User: The target is a DUF4325 domain-containing protein from Streptococcus suis: MITIRLNFKKSLIAISGREFGKDVYRNQIRNYLVGNEPVSLEFPDNIEAVASSFPQGLFSEELEKIGYEGVRKKYSVHSNVDGFVENFWESFE

The starting binder is a nanobody: QVQLQESGGGLVQAGGSLRLSCAASGNTFSITAMGWYRQAPGKEREFVASITDRGFTDYADSVKGRFTISRDNAKNTVYLQMNSLKPEDTAVYYCAVFLGNVISRRGGADYWGQGTQVTVSS

Co-folded model of the target and the binder:
Amino acid sequence: MITIRLNFKKSLIAISGREFGKDVYRNQIRNYLVGNEPVSLEFPDNIEAVASSFPQGLFSEELEKIGYEGVRKKYSVHSNVDGFVENFWESFE
Amino acid sequence: QVQLQESGGGLVQAGGSLRLSCAASGNTFSITAMGWYRQAPGKEREFVASITDRGFTDYADSVKGRFTISRDNAKNTVYLQMNSLKPEDTAVYYCAVFLGNVISRRGGADYWGQGTQVTVSS
Repeated sequence: MITIRLNFKKSLIAISGREFGKDVYRNQIRNYLVGNEPVSLEFPDNIEAVASSFPQGLFSEELEKIGYEGVRKKYSVHSNVDGFVENFWESFE
Repeated sequence: QVQLQESGGGLVQAGGSLRLSCAASGNTFSITAMGWYRQAPGKEREFVASITDRGFTDYADSVKGRFTISRDNAKNTVYLQMNSLKPEDTAVYYCAVFLGNVISRRGGADYWGQGTQVTVSS
């Protein structure tokens, strides 16, 4: 398993945008992937909300390779913000 | 530079408990995660547990439910509570420190302690 501590500007509370999601994947995730090894994504405490376009952008390349079920099996999401993880995956659907 | 001081190892009977400590000192500002690895004689070093500065934990399947990792961020100290110890847990336990945003079970820690011996007798 690989754990990736995602970083965002400390002033951000909510993240959105398909292109922003794609940029985070390219800059913080893609180069550290090892085959099909599971990936744990950690969100910082200042990120309290996520719009549906962000997870869709974040996983756009992986969706083409392994599909929705593949993404759900390969990736786990972690946050100290109550309800964040559930909302994240609901936004992705 | 980061220096690591492990303590708490020793000899214990099967079913017993030990608590390991590892204090980091020096240039600790960039520490993103701390963890424990172990190496038994003739075997490769293996992942035991890790905790990030955000409080998220990871455990090897072989120790899940028996070992608990915790961290005091103010002291840059990590603890490993080891319960229900088995002879198979006998190893040198190494503290590990990560400075980057990517933490892998395969190792690649930026700093390593000198190790503390844990011996579990049957």

Where do they meet?

Model: Mainly along the target's N-terminal strand, around Thr3 and Arg5, and on the strands carrying Ser40, Glu42 and His78, with Met1, Tyr32 and Glu37 nearby. All structures and outcomes here are computed predictions, not measurements. Numbering runs sequentially along each chain, without an antibody scheme. Each variant is compared with the current lead, initially the starting binder.

User: What does Asp58 to Lys in CDR2 do?

Model: It is predicted to be strongly deleterious. Asp58 rests against target Met1, and with lysine the complex cannot be modelled reliably. The charge reversal may be responsible, though the aspartate shows no salt bridge.

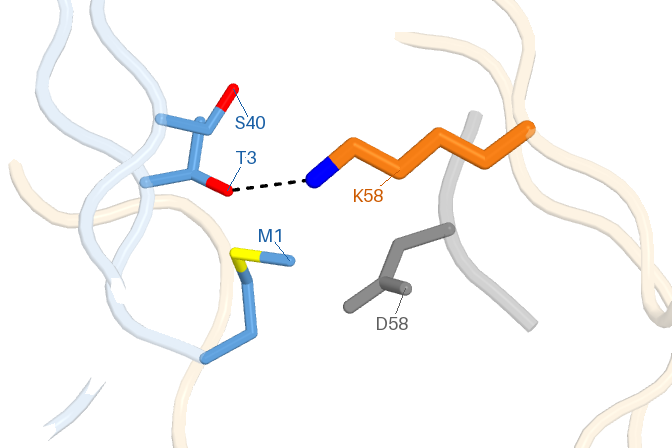
Asp58 to Lys near target Met1, Thr3 and Ser40, with the old side chain gray, the new one orange and target residues blue. These views use one predicted model apiece and draw its polar contacts as dashes; only those that persist from model to model count as bonds in the text.

User: And Asn101 to Val in CDR3?

Model: This edit is predicted to be strongly deleterious. Asn101 pairs backbone to backbone with target Arg5, packs against it, and hydrogen bonds to Arg5 and Asn7. Valine keeps the backbone pairing but, lacking a polar group, loses the other bonds and leans on target Tyr32. Binder Ile103 also slips off Arg5, so the cost may extend along the loop.

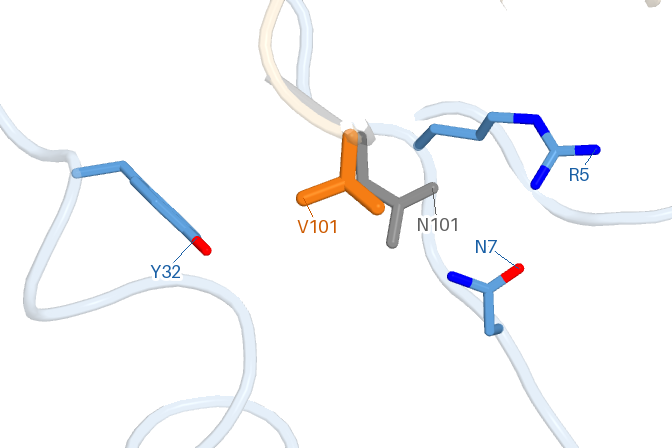
Asn101 to Val beside target Arg5, Asn7 and Tyr32.

User: What about Asp53 to Ser in CDR2 with Arg105 to His in CDR3?

Model: Together they are predicted to be strongly deleterious. Asp53 forms a salt bridge with target Arg5, while Arg105 lies against target Met1 and pairs with its backbone. The variant has no dependable placement. Serine cannot form that bridge, but either edit could be responsible.

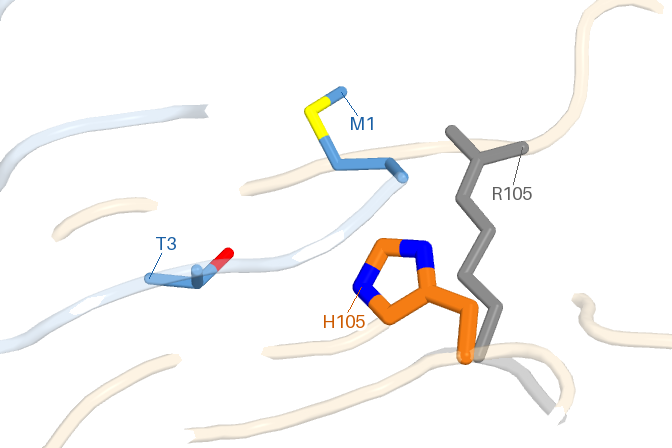
Arg105 to His near target Met1 and Thr3.

User: How does Thr32 to Arg in CDR1 fare with Phe56 to Ile in CDR2?

Model: The pair is predicted to be deleterious. Arginine packs against target Arg5 as threonine does, but brings like charges together. Isoleucine retains phenylalanine's contact with target Glu42 and His78 while losing Ser79 and Asn80. Repulsion and reduced packing are both plausible costs, and this variant cannot separate them.

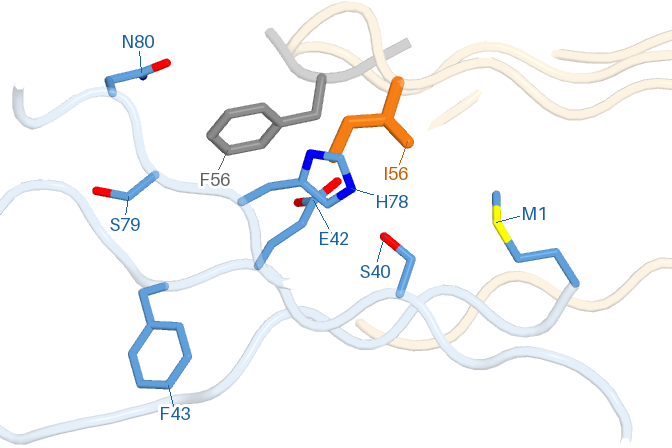
Phe56 to Ile among target Glu42, His78, Ser79 and Asn80.

User: What happens with Arg106 to Pro in CDR3?

Model: The effect is predicted to be strongly deleterious. Arg106 forms a salt bridge with target Glu37, whereas proline makes no lasting contact. Binder Thr52 also loses its hydrogen bond to target Glu42. Removing the charge and constraining the backbone may both unsettle the fit.

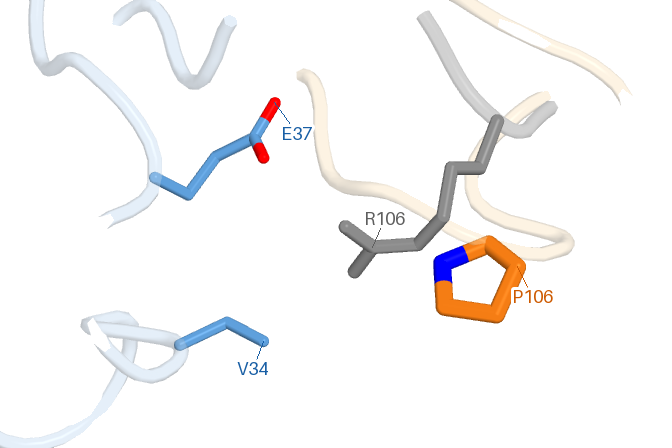
Arg106 to Pro near target Val34 and Glu37.

User: And Phe56 to Asn alone?

Model: That is predicted to be beneficial, and the variant becomes the current lead. Asparagine gives up the ring's contact with target Ser79 and Asn80, but still packs against Glu42 and His78 and adds hydrogen bonds to Ser40 and Glu42. Binder Arg54 also gains a salt bridge to Glu42. A small amide seems to suit this polar patch better than a hydrophobic ring.

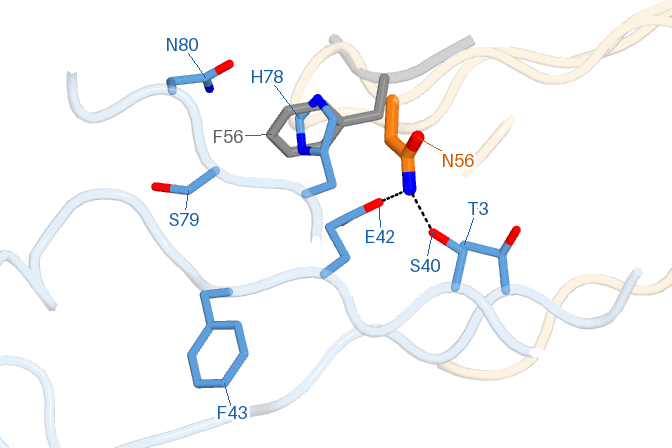
Phe56 to Asn beside target Ser40, Glu42 and His78.

User: What about Arg54 to Val in CDR2 with Asn101 to Glu?

Model: This combination is predicted to be strongly deleterious, with no trustworthy pose. Besides its salt bridge, Arg54 hydrogen bonds to target Asn7 and the backbones of Leu6 and Glu42, which valine's side chain cannot do. Glutamate replaces the amide that bonds to target Arg5 and Asn7. Either change could account for the result.

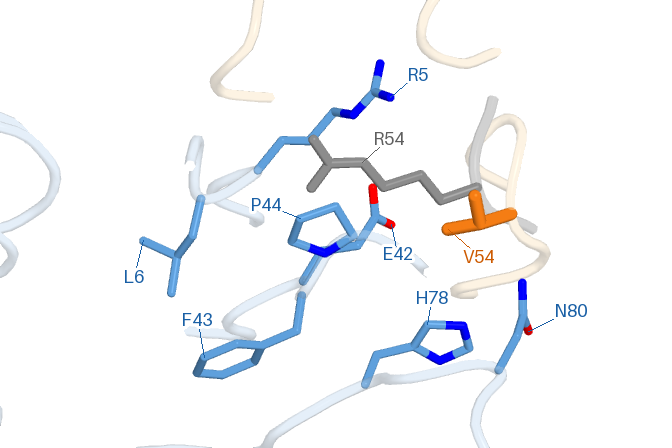
Arg54 to Val near target Arg5, Leu6, Glu42 and Pro44.

User: How does Asp58 to Gln do?

Model: It is predicted to be strongly deleterious. Glutamine packs against target Met1 just as aspartate does, and binder Val102 gains contact with target Ile4, so the contacts do not explain the drop. Taken with the lysine variant, it suggests that aspartate's negative charge or short length matters.

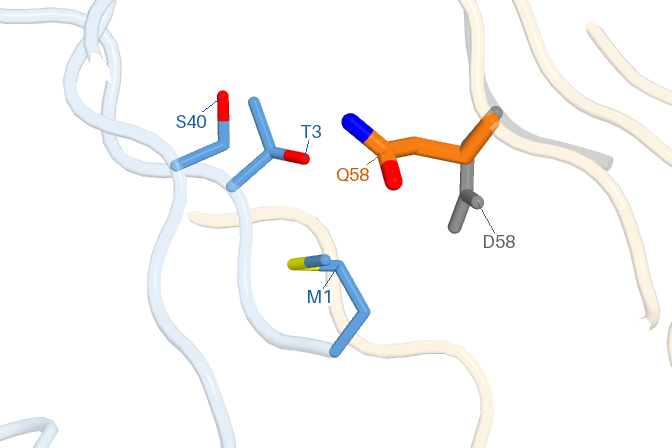
Asp58 to Gln near target Met1, Thr3 and Ser40.

User: What do Thr32 to Trp and Arg54 to Lys do together?

Model: They are predicted to be beneficial, and both join Asn56 in the current lead. Where threonine touches only target Arg5, tryptophan spreads across Thr3, Ile4, Arg5 and Glu42 and hydrogen bonds to Glu42. Lysine loses arginine's salt bridge and hydrogen bonds, but no longer crowds the like-charged Arg5. It packs against target Glu42 and Pro44, with a backbone hydrogen bond to His78.

Binder Leu99 and Gly100 gain backbone hydrogen bonds to Arg5, while binder Asp53 loses its salt bridge there. Broader packing and less repulsion could both help, but neither edit is tested alone.

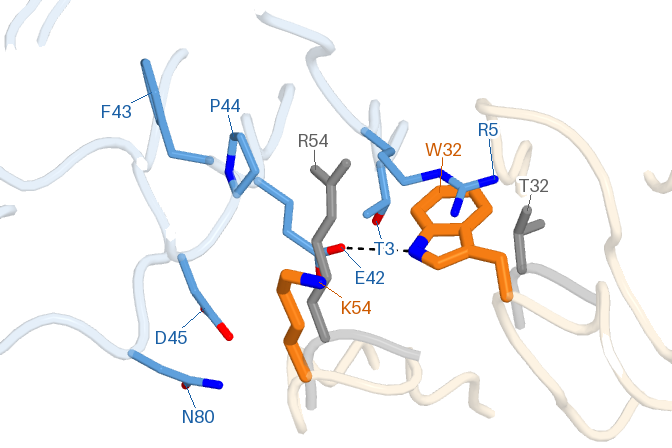
Thr32 to Trp and Arg54 to Lys among target Thr3, Arg5, Glu42 and Pro44.

User: And Asn101 to Lys?

Model: Lysine there is predicted to be strongly deleterious. The backbone pairing with target Arg5 survives, but asparagine's additional hydrogen bond to it goes. A long, positive side chain may sit poorly beside that arginine. Binder Lys54 also trades target Pro44 for a salt bridge with Asp45.

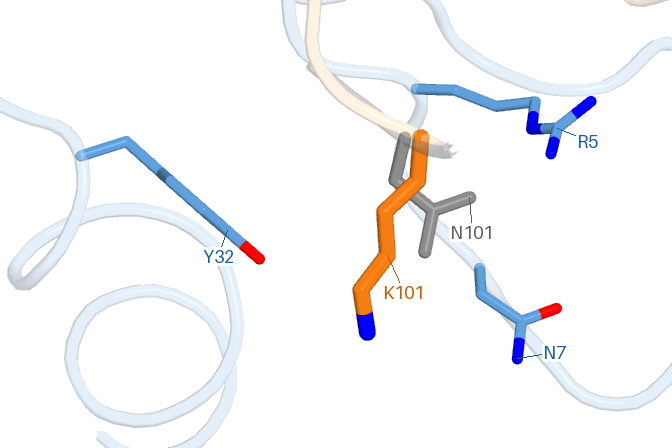
Asn101 to Lys beside target Arg5, Asn7 and Tyr32.

User: What about Gly55 to Pro in CDR2 with Asn101 to Val?

Model: The pair is predicted to be neutral, so the current lead stays. Gly55 only grazes target His78, whereas proline makes a backbone hydrogen bond to it as binder Lys54 loses its own. Valine again keeps the backbone pairing with target Arg5, drops the additional hydrogen bond and packs against Tyr32. Since valine is costly in the starting binder, either proline compensates or the edits carried forward make asparagine less important.

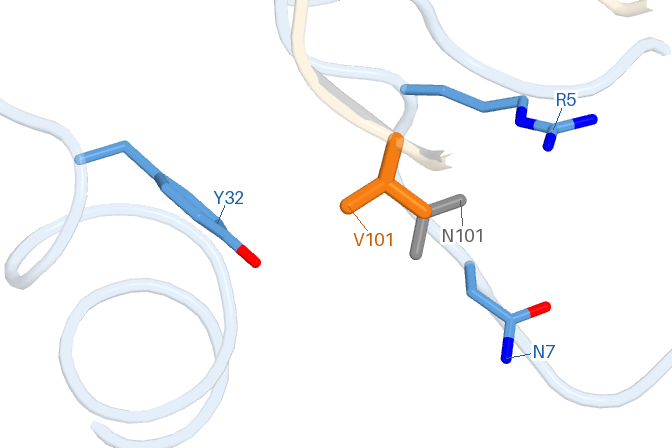
Asn101 to Val near target Arg5, Asn7 and Tyr32.

User: How about Thr52 to Arg in CDR2 with Gly100 to Arg in CDR3?

Model: These edits are predicted to be strongly deleterious, leaving the binder's position uncertain. Thr52 packs against and hydrogen bonds to target Glu42, and Gly100's backbone bonds to target Arg5. Both are small, so either arginine could crowd the interface or be repelled by Arg5.

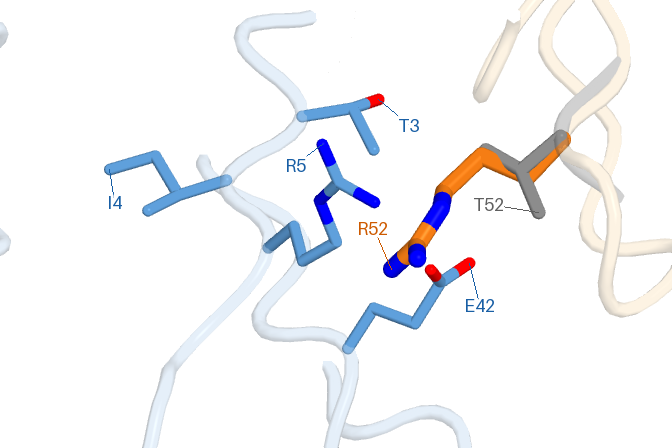
Thr52 to Arg, overlaid on the earlier design's pose, near target Thr3, Arg5 and Glu42.

User: And Asn56 to Tyr with Gly100 to Ser?

Model: That variant is predicted to be strongly deleterious and yields no reliable pose. In the current lead, Asn56 hydrogen bonds to target Ser40 and rests on His78. Tyrosine restores a bulky ring there, while serine may restrict the backbone that meets target Arg5. Their separate effects are unknown.

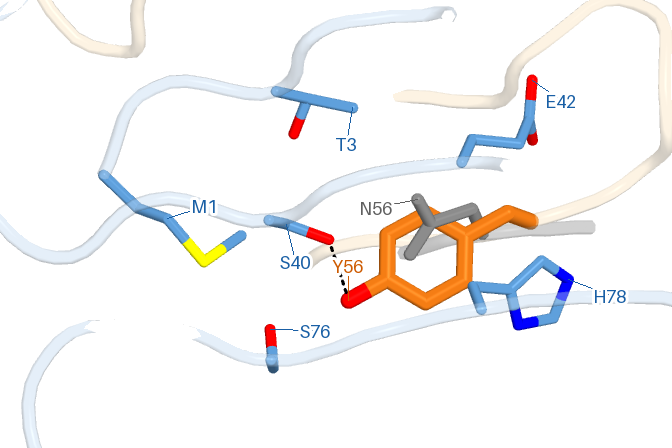
Asn56 to Tyr near target Ser40, Glu42 and His78.

User: What comes of Thr52 to Met with Asp58 to Asn?

Model: The result is predicted to be strongly deleterious, without a convincing model of the complex. Methionine lacks threonine's hydroxyl for bonding to target Glu42. Asparagine keeps aspartate's size beside target Met1 but removes its charge. That fits a need for an acid at binder position 58, though methionine could be responsible instead.

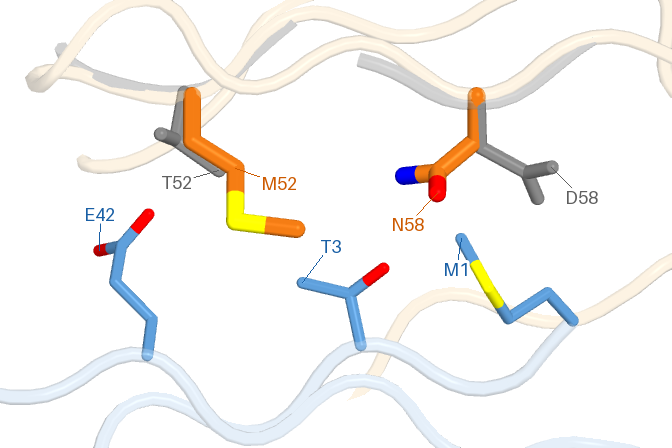
Thr52 to Met and Asp58 to Asn, overlaid on the earlier design's pose, near target Met1, Thr3 and Glu42.

User: What about Arg105 to Tyr?

Model: It is predicted to be strongly deleterious. In the current lead, Arg105 only brushes target Met1 and Glu37, while tyrosine packs against Met1, so the contacts offer no clear explanation. Arginine may contribute a longer-range attraction to Glu37.

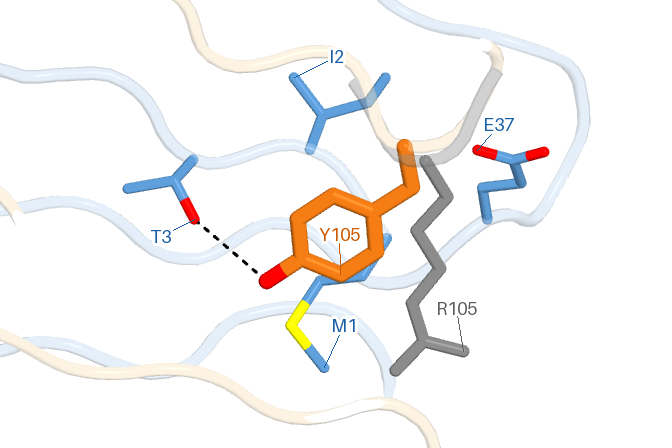
Arg105 to Tyr near target Met1, Ile2, Thr3 and Glu37.

User: And Trp32 to Asp with Val102 to Phe in CDR3?

Model: Jointly they are predicted to be strongly deleterious, and the binder finds no well-defined placement. Aspartate removes the ring covering target Thr3, Ile4, Arg5 and Glu42, and could repel Glu42. Phenylalanine may be too large where valine meets target Tyr32. Neither effect is isolated.

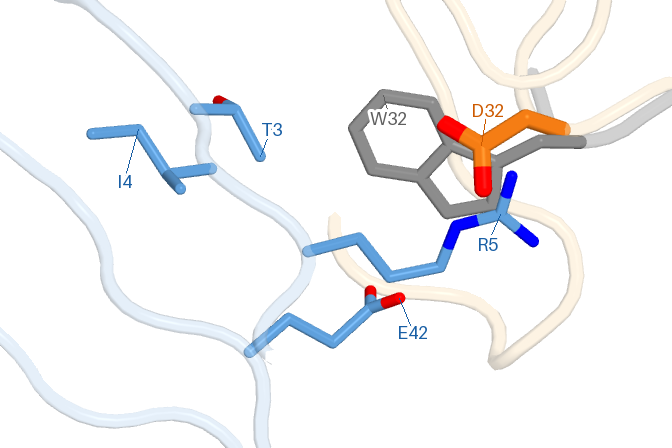
Trp32 to Asp, overlaid on the earlier design's pose, near target Thr3, Ile4, Arg5 and Glu42.

User: Which design comes out best overall?

Model: The one carrying Thr32 to Trp, Arg54 to Lys and Phe56 to Asn, which is predicted to improve on the start and has a confidently modelled interface: QVQLQESGGGLVQAGGSLRLSCAASGNTFSIWAMGWYRQAPGKEREFVASITDKGNTDYADSVKGRFTISRDNAKNTVYLQMNSLKPEDTAVYYCAVFLGNVISRRGGADYWGQGTQVTVSS

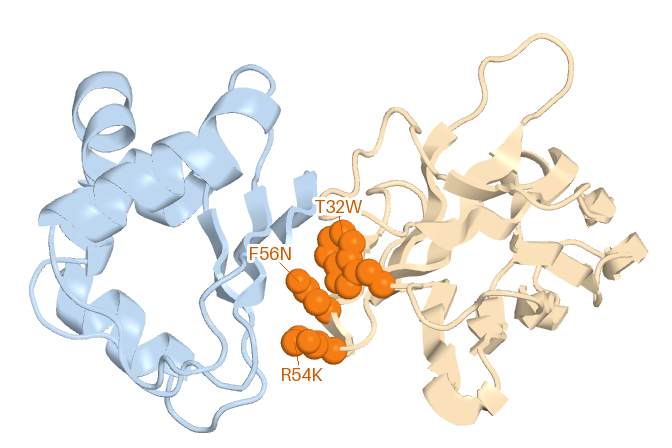
The final complex, with the target pale blue, the binder pale orange and side chains that differ from the start as orange spheres.

User: So what does this target want from a binder?

Model: The predictions favor a CDR3 that runs along the target's N-terminal strand, with binder Asn101 and Ile103 pairing with the backbones of Arg5 and Thr3, and Val102 against target Tyr32. Asparagine is the safest choice at 101, although valine is tolerated in one setting.

Around target Ser40, Glu42 and His78, they favor small hydrogen-bonding side chains, namely binder Thr52 and Asn56, with direct evidence for the latter. A broad tryptophan at binder position 32 and lysine at 54 are favored as a pair. At the edge, binder Asp58 near target Met1, and Arg105 and Arg106 near target Glu37, appear worth keeping even where their contacts look modest.

The predictions argue against adding positive charge beside target Arg5, removing the acid at binder position 58, or putting proline at 106. More tentatively, since the evidence comes from paired edits, they also disfavor enlarging binder Thr52, Gly100 or Val102.